# Tuning a minibinder against a Vagococcus DUF3892 protein

The target is a DUF3892 domain-containing protein from Vagococcus: MFERITAIRVRRSKQPVVDDIFEIRLANEEVQSTNYVIQSLELGVVYYFYNQSGSVIKVIARHPIYKNPYICSEENDGVSDELLVLPRF

The starting design is an 80-residue minibinder: MSRRRRRNLSRRERRELRRALRQIRRAKSRVKRKYRRQYEAAYRAGGPNSKAKAVAVVRAGWRYLSGLYGLERRIRRLLA

Here is the predicted structure of the unmutated complex.
């Protein structure tokens, strides 16, 4: 099962990071909380988006030792996450 | 700060905690497989309630998984 993310909702911050994403919107206009997305990812639902180049980028869940779980791009290169470039809604 | 993080776990205690982590990881895999099968069945059944049933399966699976992730995190902190 594959779900395409088209937009994100991010908590207000001077420098938002992927931890600040709290909702996503799918191509079918469905809105899901980040908590639900994490639950679905752990059951094997595949989430993805198209980056600025048009490439398919998979979304994964991270479970850090000292912070709440969050979603991010599978191939995050450490400086910024292309998931944060998606339109806001 | 440093001394509190450097708990004096014995080698036996560390081995026991690593064994527990392996057991938790196996339990997570079993829970994921079980609820993924139920999710797929709810999705394939279709009908007016299929989405609501699929969401319910996700939430039910997470009730088990969230506890296992919490315990895993606690053990990893002890071993850090």

The site centers on a target helix carrying Tyr36, Gln39, Ser40, Glu42 and Leu43. Around it lie Met1 and Val45 in loops, Glu3 and Glu30 on strands, and a loop running from His63 to Tyr66. The binder meets this surface with two helices.

All structures and changes in binding here are computed, and none is measured. Each step is built on, and compared with, the working design, meaning the best one so far.

## Around the target's central helix

The first step combines K32I and R36Y, and predicted binding is weaker. Binder Lys32 forms a salt bridge with target Glu42, while binder Arg36 grazes target Leu43 and Gly44. The variant has no reliable pose, so its contacts are unknown. Losing the charge pair could hurt, but the swaps cannot be separated, and both are dropped.

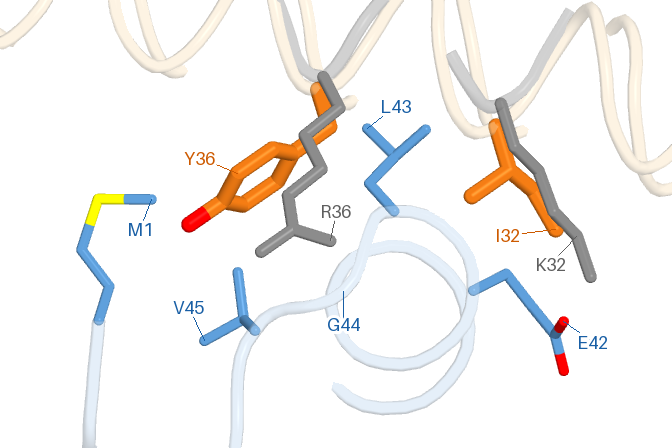
K32I and R36Y overlaid on the earlier pose near target Glu42, Leu43 and Gly44, with old side chains gray, new ones orange and target residues blue. Here and below, any dashes link polar atoms that lie close in one sampled model; the text follows the consensus of the predictions, so the two can differ.

Once K34R and V57L go in, the modelled interaction weakens. Binder Lys34 has no consistent contact, and binder Val57 only brushes target Leu43. These are conservative swaps, yet the variant cannot be placed with confidence, and the contacts don't explain why. Neither stays.

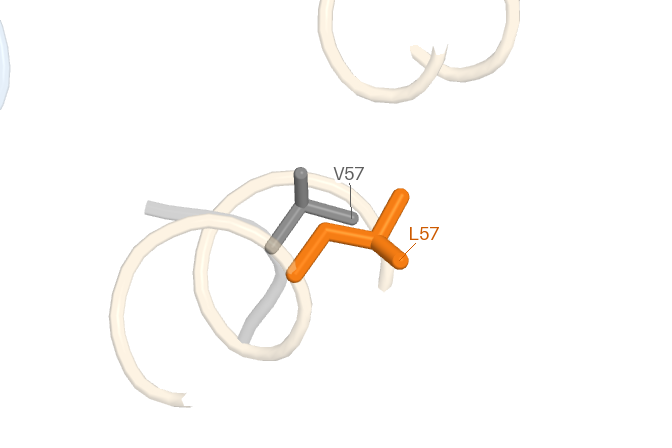
V57L overlaid on the earlier pose, with no target residue close enough to draw.

Y69F with R76K is estimated to diminish binding. Binder Tyr69 hydrogen-bonds to target Glu42 and lies against target His63, while binder Arg76 rests on target Ile65. Phenylalanine lacks the hydroxyl for that bond, a plausible cost, but with two swaps and another uncertain pose this is only a guess. The starting design stands.

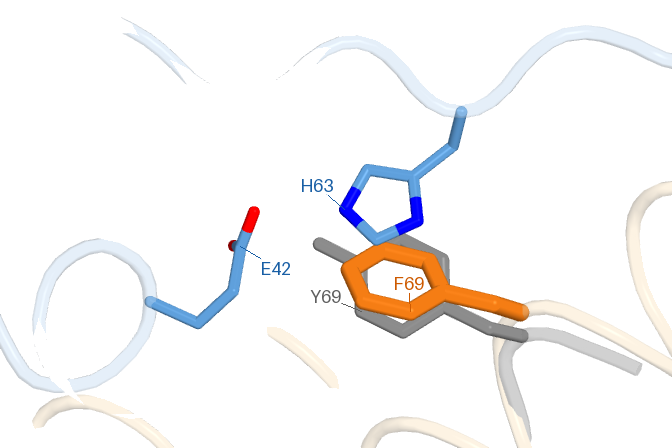
Y69F overlaid on the earlier pose beside target Glu42 and His63.

A54Q is predicted to enhance affinity by a large margin. Binder Ala54, on the second helix, has no stable contact, and the glutamine just reaches target Tyr36. Over on the first helix, binder Arg36 now settles against target Leu43, and binder Glu40 against target Met1. The light touch hardly explains so large a gain, so the benefit may be indirect, through how the binder sits. A54Q joins the working design.

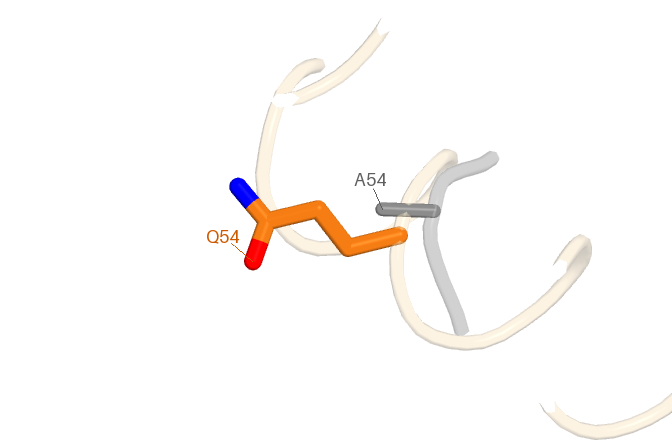
A54Q, with no target residue close enough to draw.

R59L and L65M together make the binder a worse partner in the prediction. Binder Arg59 and Leu65 only skim target Gln39 and Glu42, respectively, whereas the new leucine meets target Tyr36 and the methionine meets target Gln39. Other contacts form too, but binder Glu40 leaves target Met1 and binder Tyr69 stops nestling against target Glu42. The trade seems unfavorable, and the pair is discarded.

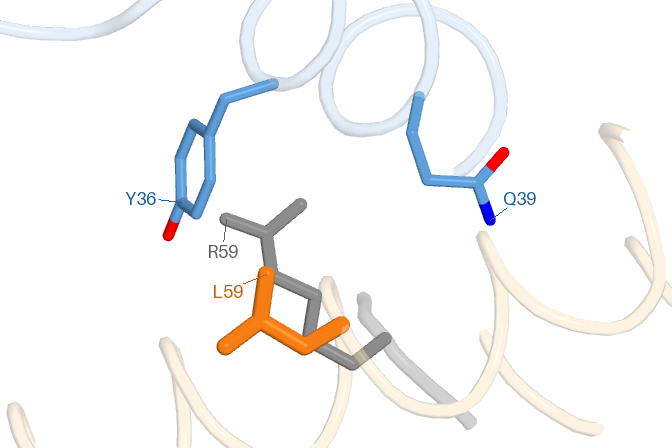
R59L beside target Tyr36 and Gln39.

## The Met1 patch and the second helix

For Y39L, the computed verdict is a gain. Binder Tyr39 lies across target Met1 and Val45; leucine keeps Met1 and reaches target Leu43 instead. Binder Tyr43 takes over Val45 and hydrogen-bonds to target Glu3, while binder Arg36 adds target Gly44. A smaller aliphatic side chain probably suits this greasy patch and lets the neighboring ring settle. Y39L is carried forward.

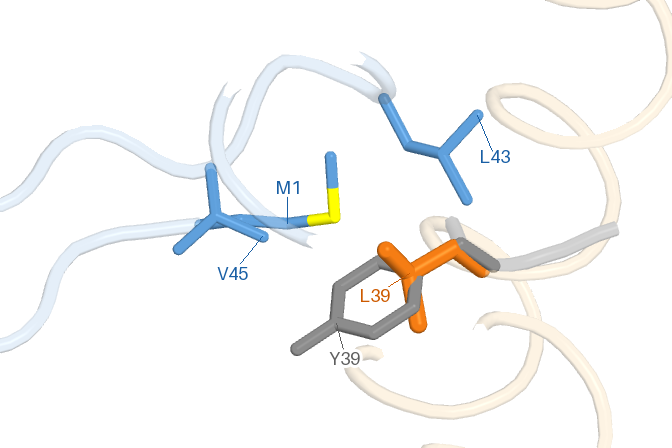
Y39L among target Met1, Leu43 and Val45.

With G61Y, the binder is predicted to bind far more weakly. Binder Gly61 makes no lasting contact. The tyrosine presses on target Gln39 and Leu43, but the whole binder adopts a different pose. The original arrangement likely has no room for a ring here, so glycine stays.

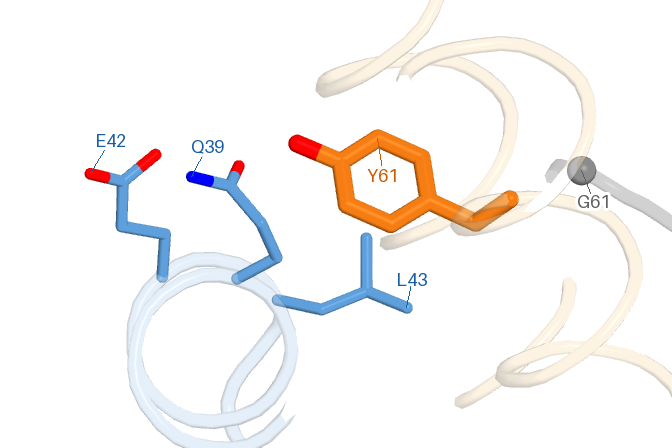
G61Y near target Gln39, Glu42 and Leu43, with the old binder overlaid on the new pose.

Once W62G and Y69W are introduced, the modelled interaction strengthens. Binder Trp62 leans on target Gln39, which glycine scarcely reaches. Binder Trp69 keeps the tyrosine's hydrogen bond to target Glu42 and its packing with Glu42 and His63, as expected of another ring with a donor. Binder Val58 shifts from target Leu43 to Ser40. Less bulk at 62 or a broader ring at 69 could be responsible, and both enter the working design.

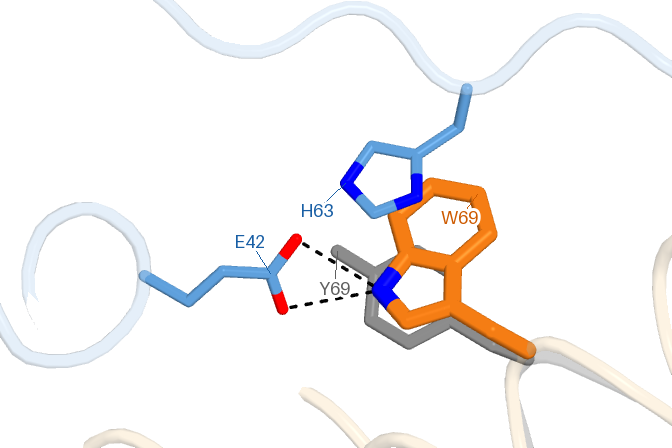
Y69W beside target Glu42 and His63.

Y43E is estimated to reduce binding. Binder Tyr43 covers target Met1 and Val45 and hydrogen-bonds to target Glu3, but glutamate retains only Met1. Despite some new contacts elsewhere, binder Leu39 loses target Leu43 and binder Glu40 loses target Met1. An acid probably covers this patch poorly and may repel target Glu3. Tyrosine is kept.

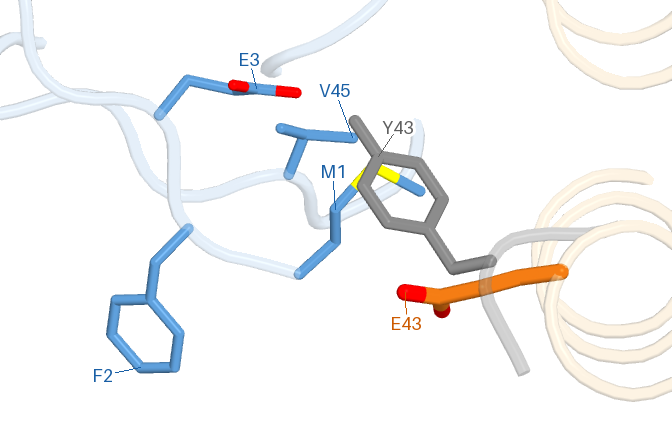
Y43E near target Met1, Phe2, Glu3 and Val45.

## Side chains facing Leu43 and Glu42

L65Y comes out as a strongly affinity-reducing swap in the model. Binder Leu65 lightly touches target Glu42 and Leu43, and tyrosine lies more fully against Glu42. Meanwhile binder Leu39 loses target Leu43, binder Glu40 loses target Met1, and binder Tyr43 loses its bond to target Glu3. The ring may wedge the first helix out of place, and it is rejected.

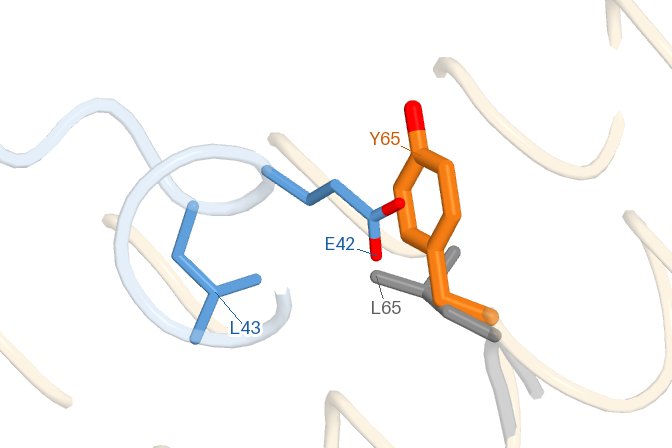
L65Y beside target Glu42 and Leu43.

Y35F leaves the binder about as good as before in the prediction. Either ring at binder position 35 rests on target Leu43, which suggests that the hydroxyl contributes little. The working design keeps tyrosine.

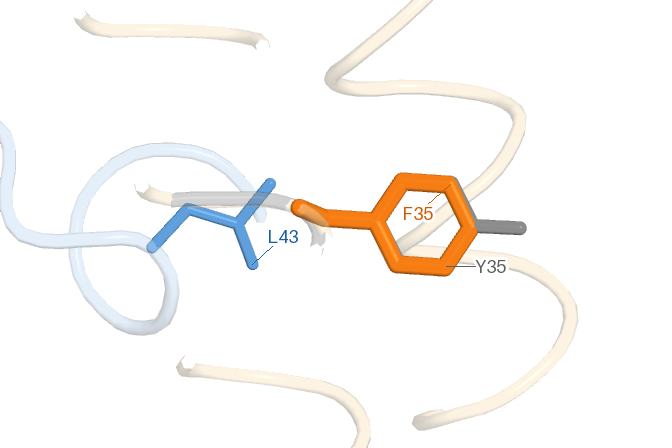
Y35F against target Leu43.

For L39F, the computed verdict is a loss. Binder Leu39 contacts target Met1 and Leu43, while phenylalanine reverts to Met1 and Val45, like the original tyrosine. Binder Tyr43 gives up target Val45 and its bond to Glu3, and binder Glu40 leaves target Met1. Since both rings fare worse than leucine, aromatic bulk looks like the trouble, rather than the hydroxyl. Leucine remains.

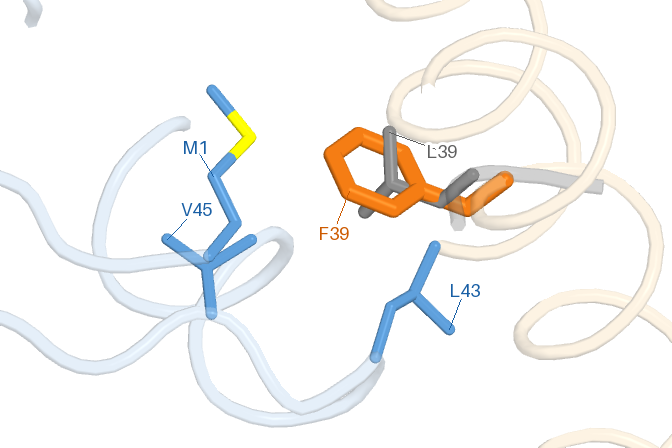
L39F among target Met1, Leu43 and Val45.

With L65H, predicted binding is weaker. Histidine sits against target Glu42, which binder Leu65 only skims, and binder Trp69 loses both its hydrogen bond and its packing there. As with tyrosine, a closer contact from position 65 seems to come at the expense of more useful ones. The swap is set aside.

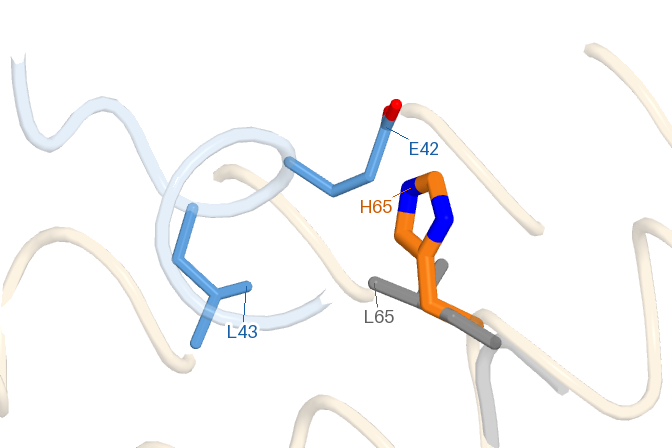
L65H beside target Glu42 and Leu43.

## Along Tyr36 and Gln39

Once R59Q is made, the modelled interaction is essentially unchanged. Arginine and glutamine at binder position 59 both just graze target Gln39, so the positive charge appears dispensable. With nothing gained, arginine stays.

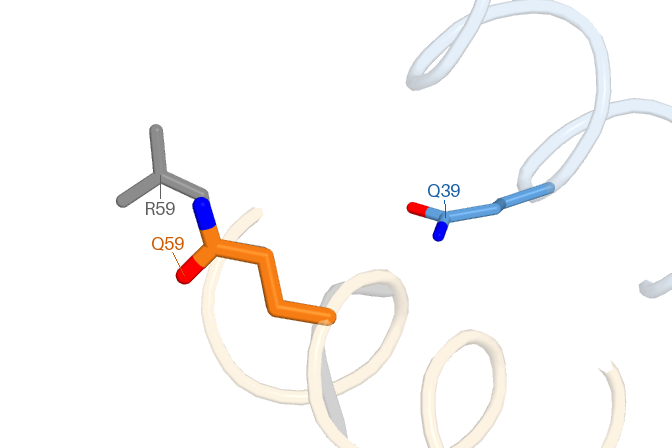
R59Q near target Gln39.

V58L is estimated to diminish binding sharply. Binder Val58 fits against target Tyr36, Gln39 and Ser40, but leucine keeps only Ser40 and moves onto target Leu43. Binder Leu65 also closes on that leucine, while binder Leu39 loses it, and binder Glu40 and Tyr43 let go of target Met1 and Glu3, respectively. One extra carbon may be too much for this snug spot, so valine is retained.

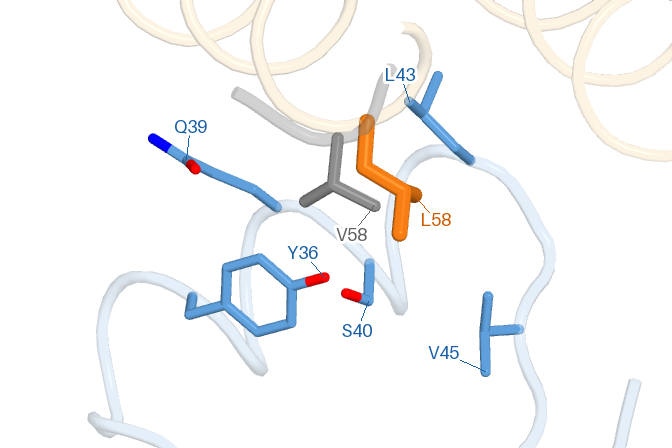
V58L among target Tyr36, Gln39, Ser40, Leu43 and Val45.

V55I is roughly affinity-neutral in the model. Isoleucine lies against target Tyr36 just as binder Val55 does. This position apparently has room for an extra carbon but no use for it, and the swap is not adopted.

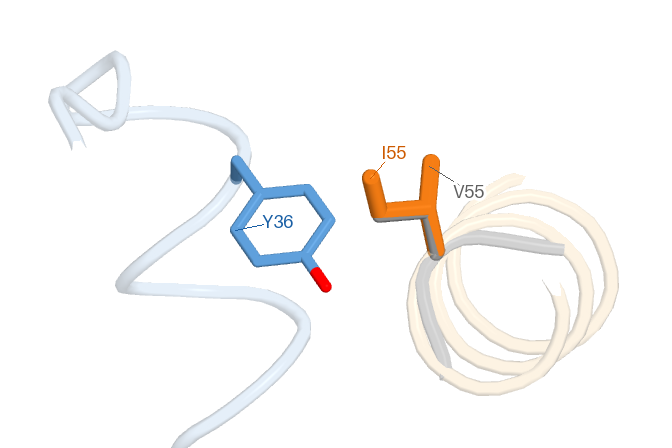
V55I against target Tyr36.

## Both flanks of the site

L39V with W69H makes for a worse binder in the prediction. Histidine preserves binder Trp69's contacts with target Glu42 and His63, including the hydrogen bond. Valine loses binder Leu39's hold on target Met1 and only brushes Leu43 and Val45, while binder Tyr43 parts from target Glu3 and Val45. Valine may be too short, though histidine's smaller ring could also matter. Neither is kept.

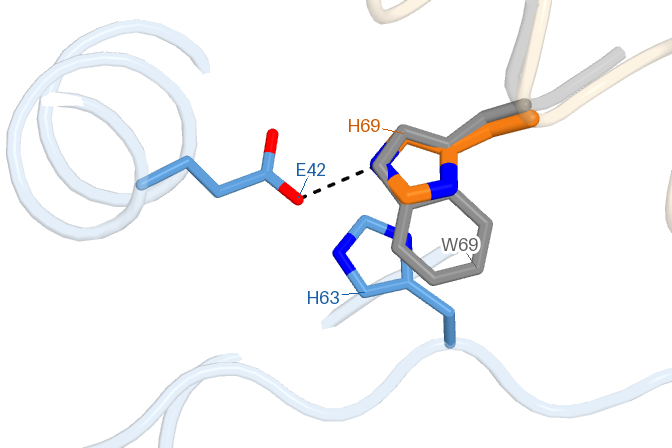
W69H beside target Glu42 and His63.

## The whole interface

The best design carries Y39L, A54Q, W62G and Y69W. It has a confidently modelled interface and is predicted to bind far better than the start: MSRRRRRNLSRRERRELRRALRQIRRAKSRVKRKYRRQLEAAYRAGGPNSKAKQVAVVRAGGRYLSGLWGLERRIRRLLA

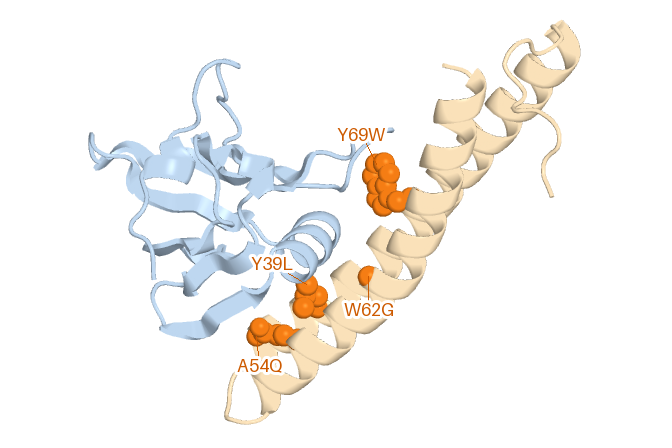
The final complex, with the target pale blue, the binder pale orange and side chains that differ from the start as orange spheres.

On the first helix, the predictions favor hydrophobic cover for target Met1, Leu43 and Val45. That means leucine at binder position 39, a ring at 35, and tyrosine at 43, which can also donate a hydrogen bond to target Glu3. Binder Arg36 and Glu40 complete this patch.

On the second helix, they favor a compact valine at 58, valine or isoleucine at 55, and glutamine over alanine at 54. Target Glu42 and His63 appear to suit a ring with a hydrogen-bond donor at 69, although tryptophan's advantage is seen only together with Gly62. Binder Lys51 pairs with target Glu30, binder Lys32 contacts target Glu42, and binder Arg73, Arg76 and Arg77 line the target's Ile65 loop, but none of these is tested alone.

The predictions argue against rings at binder positions 39, 61 and 65, an acid at 43, and leucine at 58. Extra bulk facing the target's central helix often wins a local contact while costing others, especially around target Met1 and Glu3.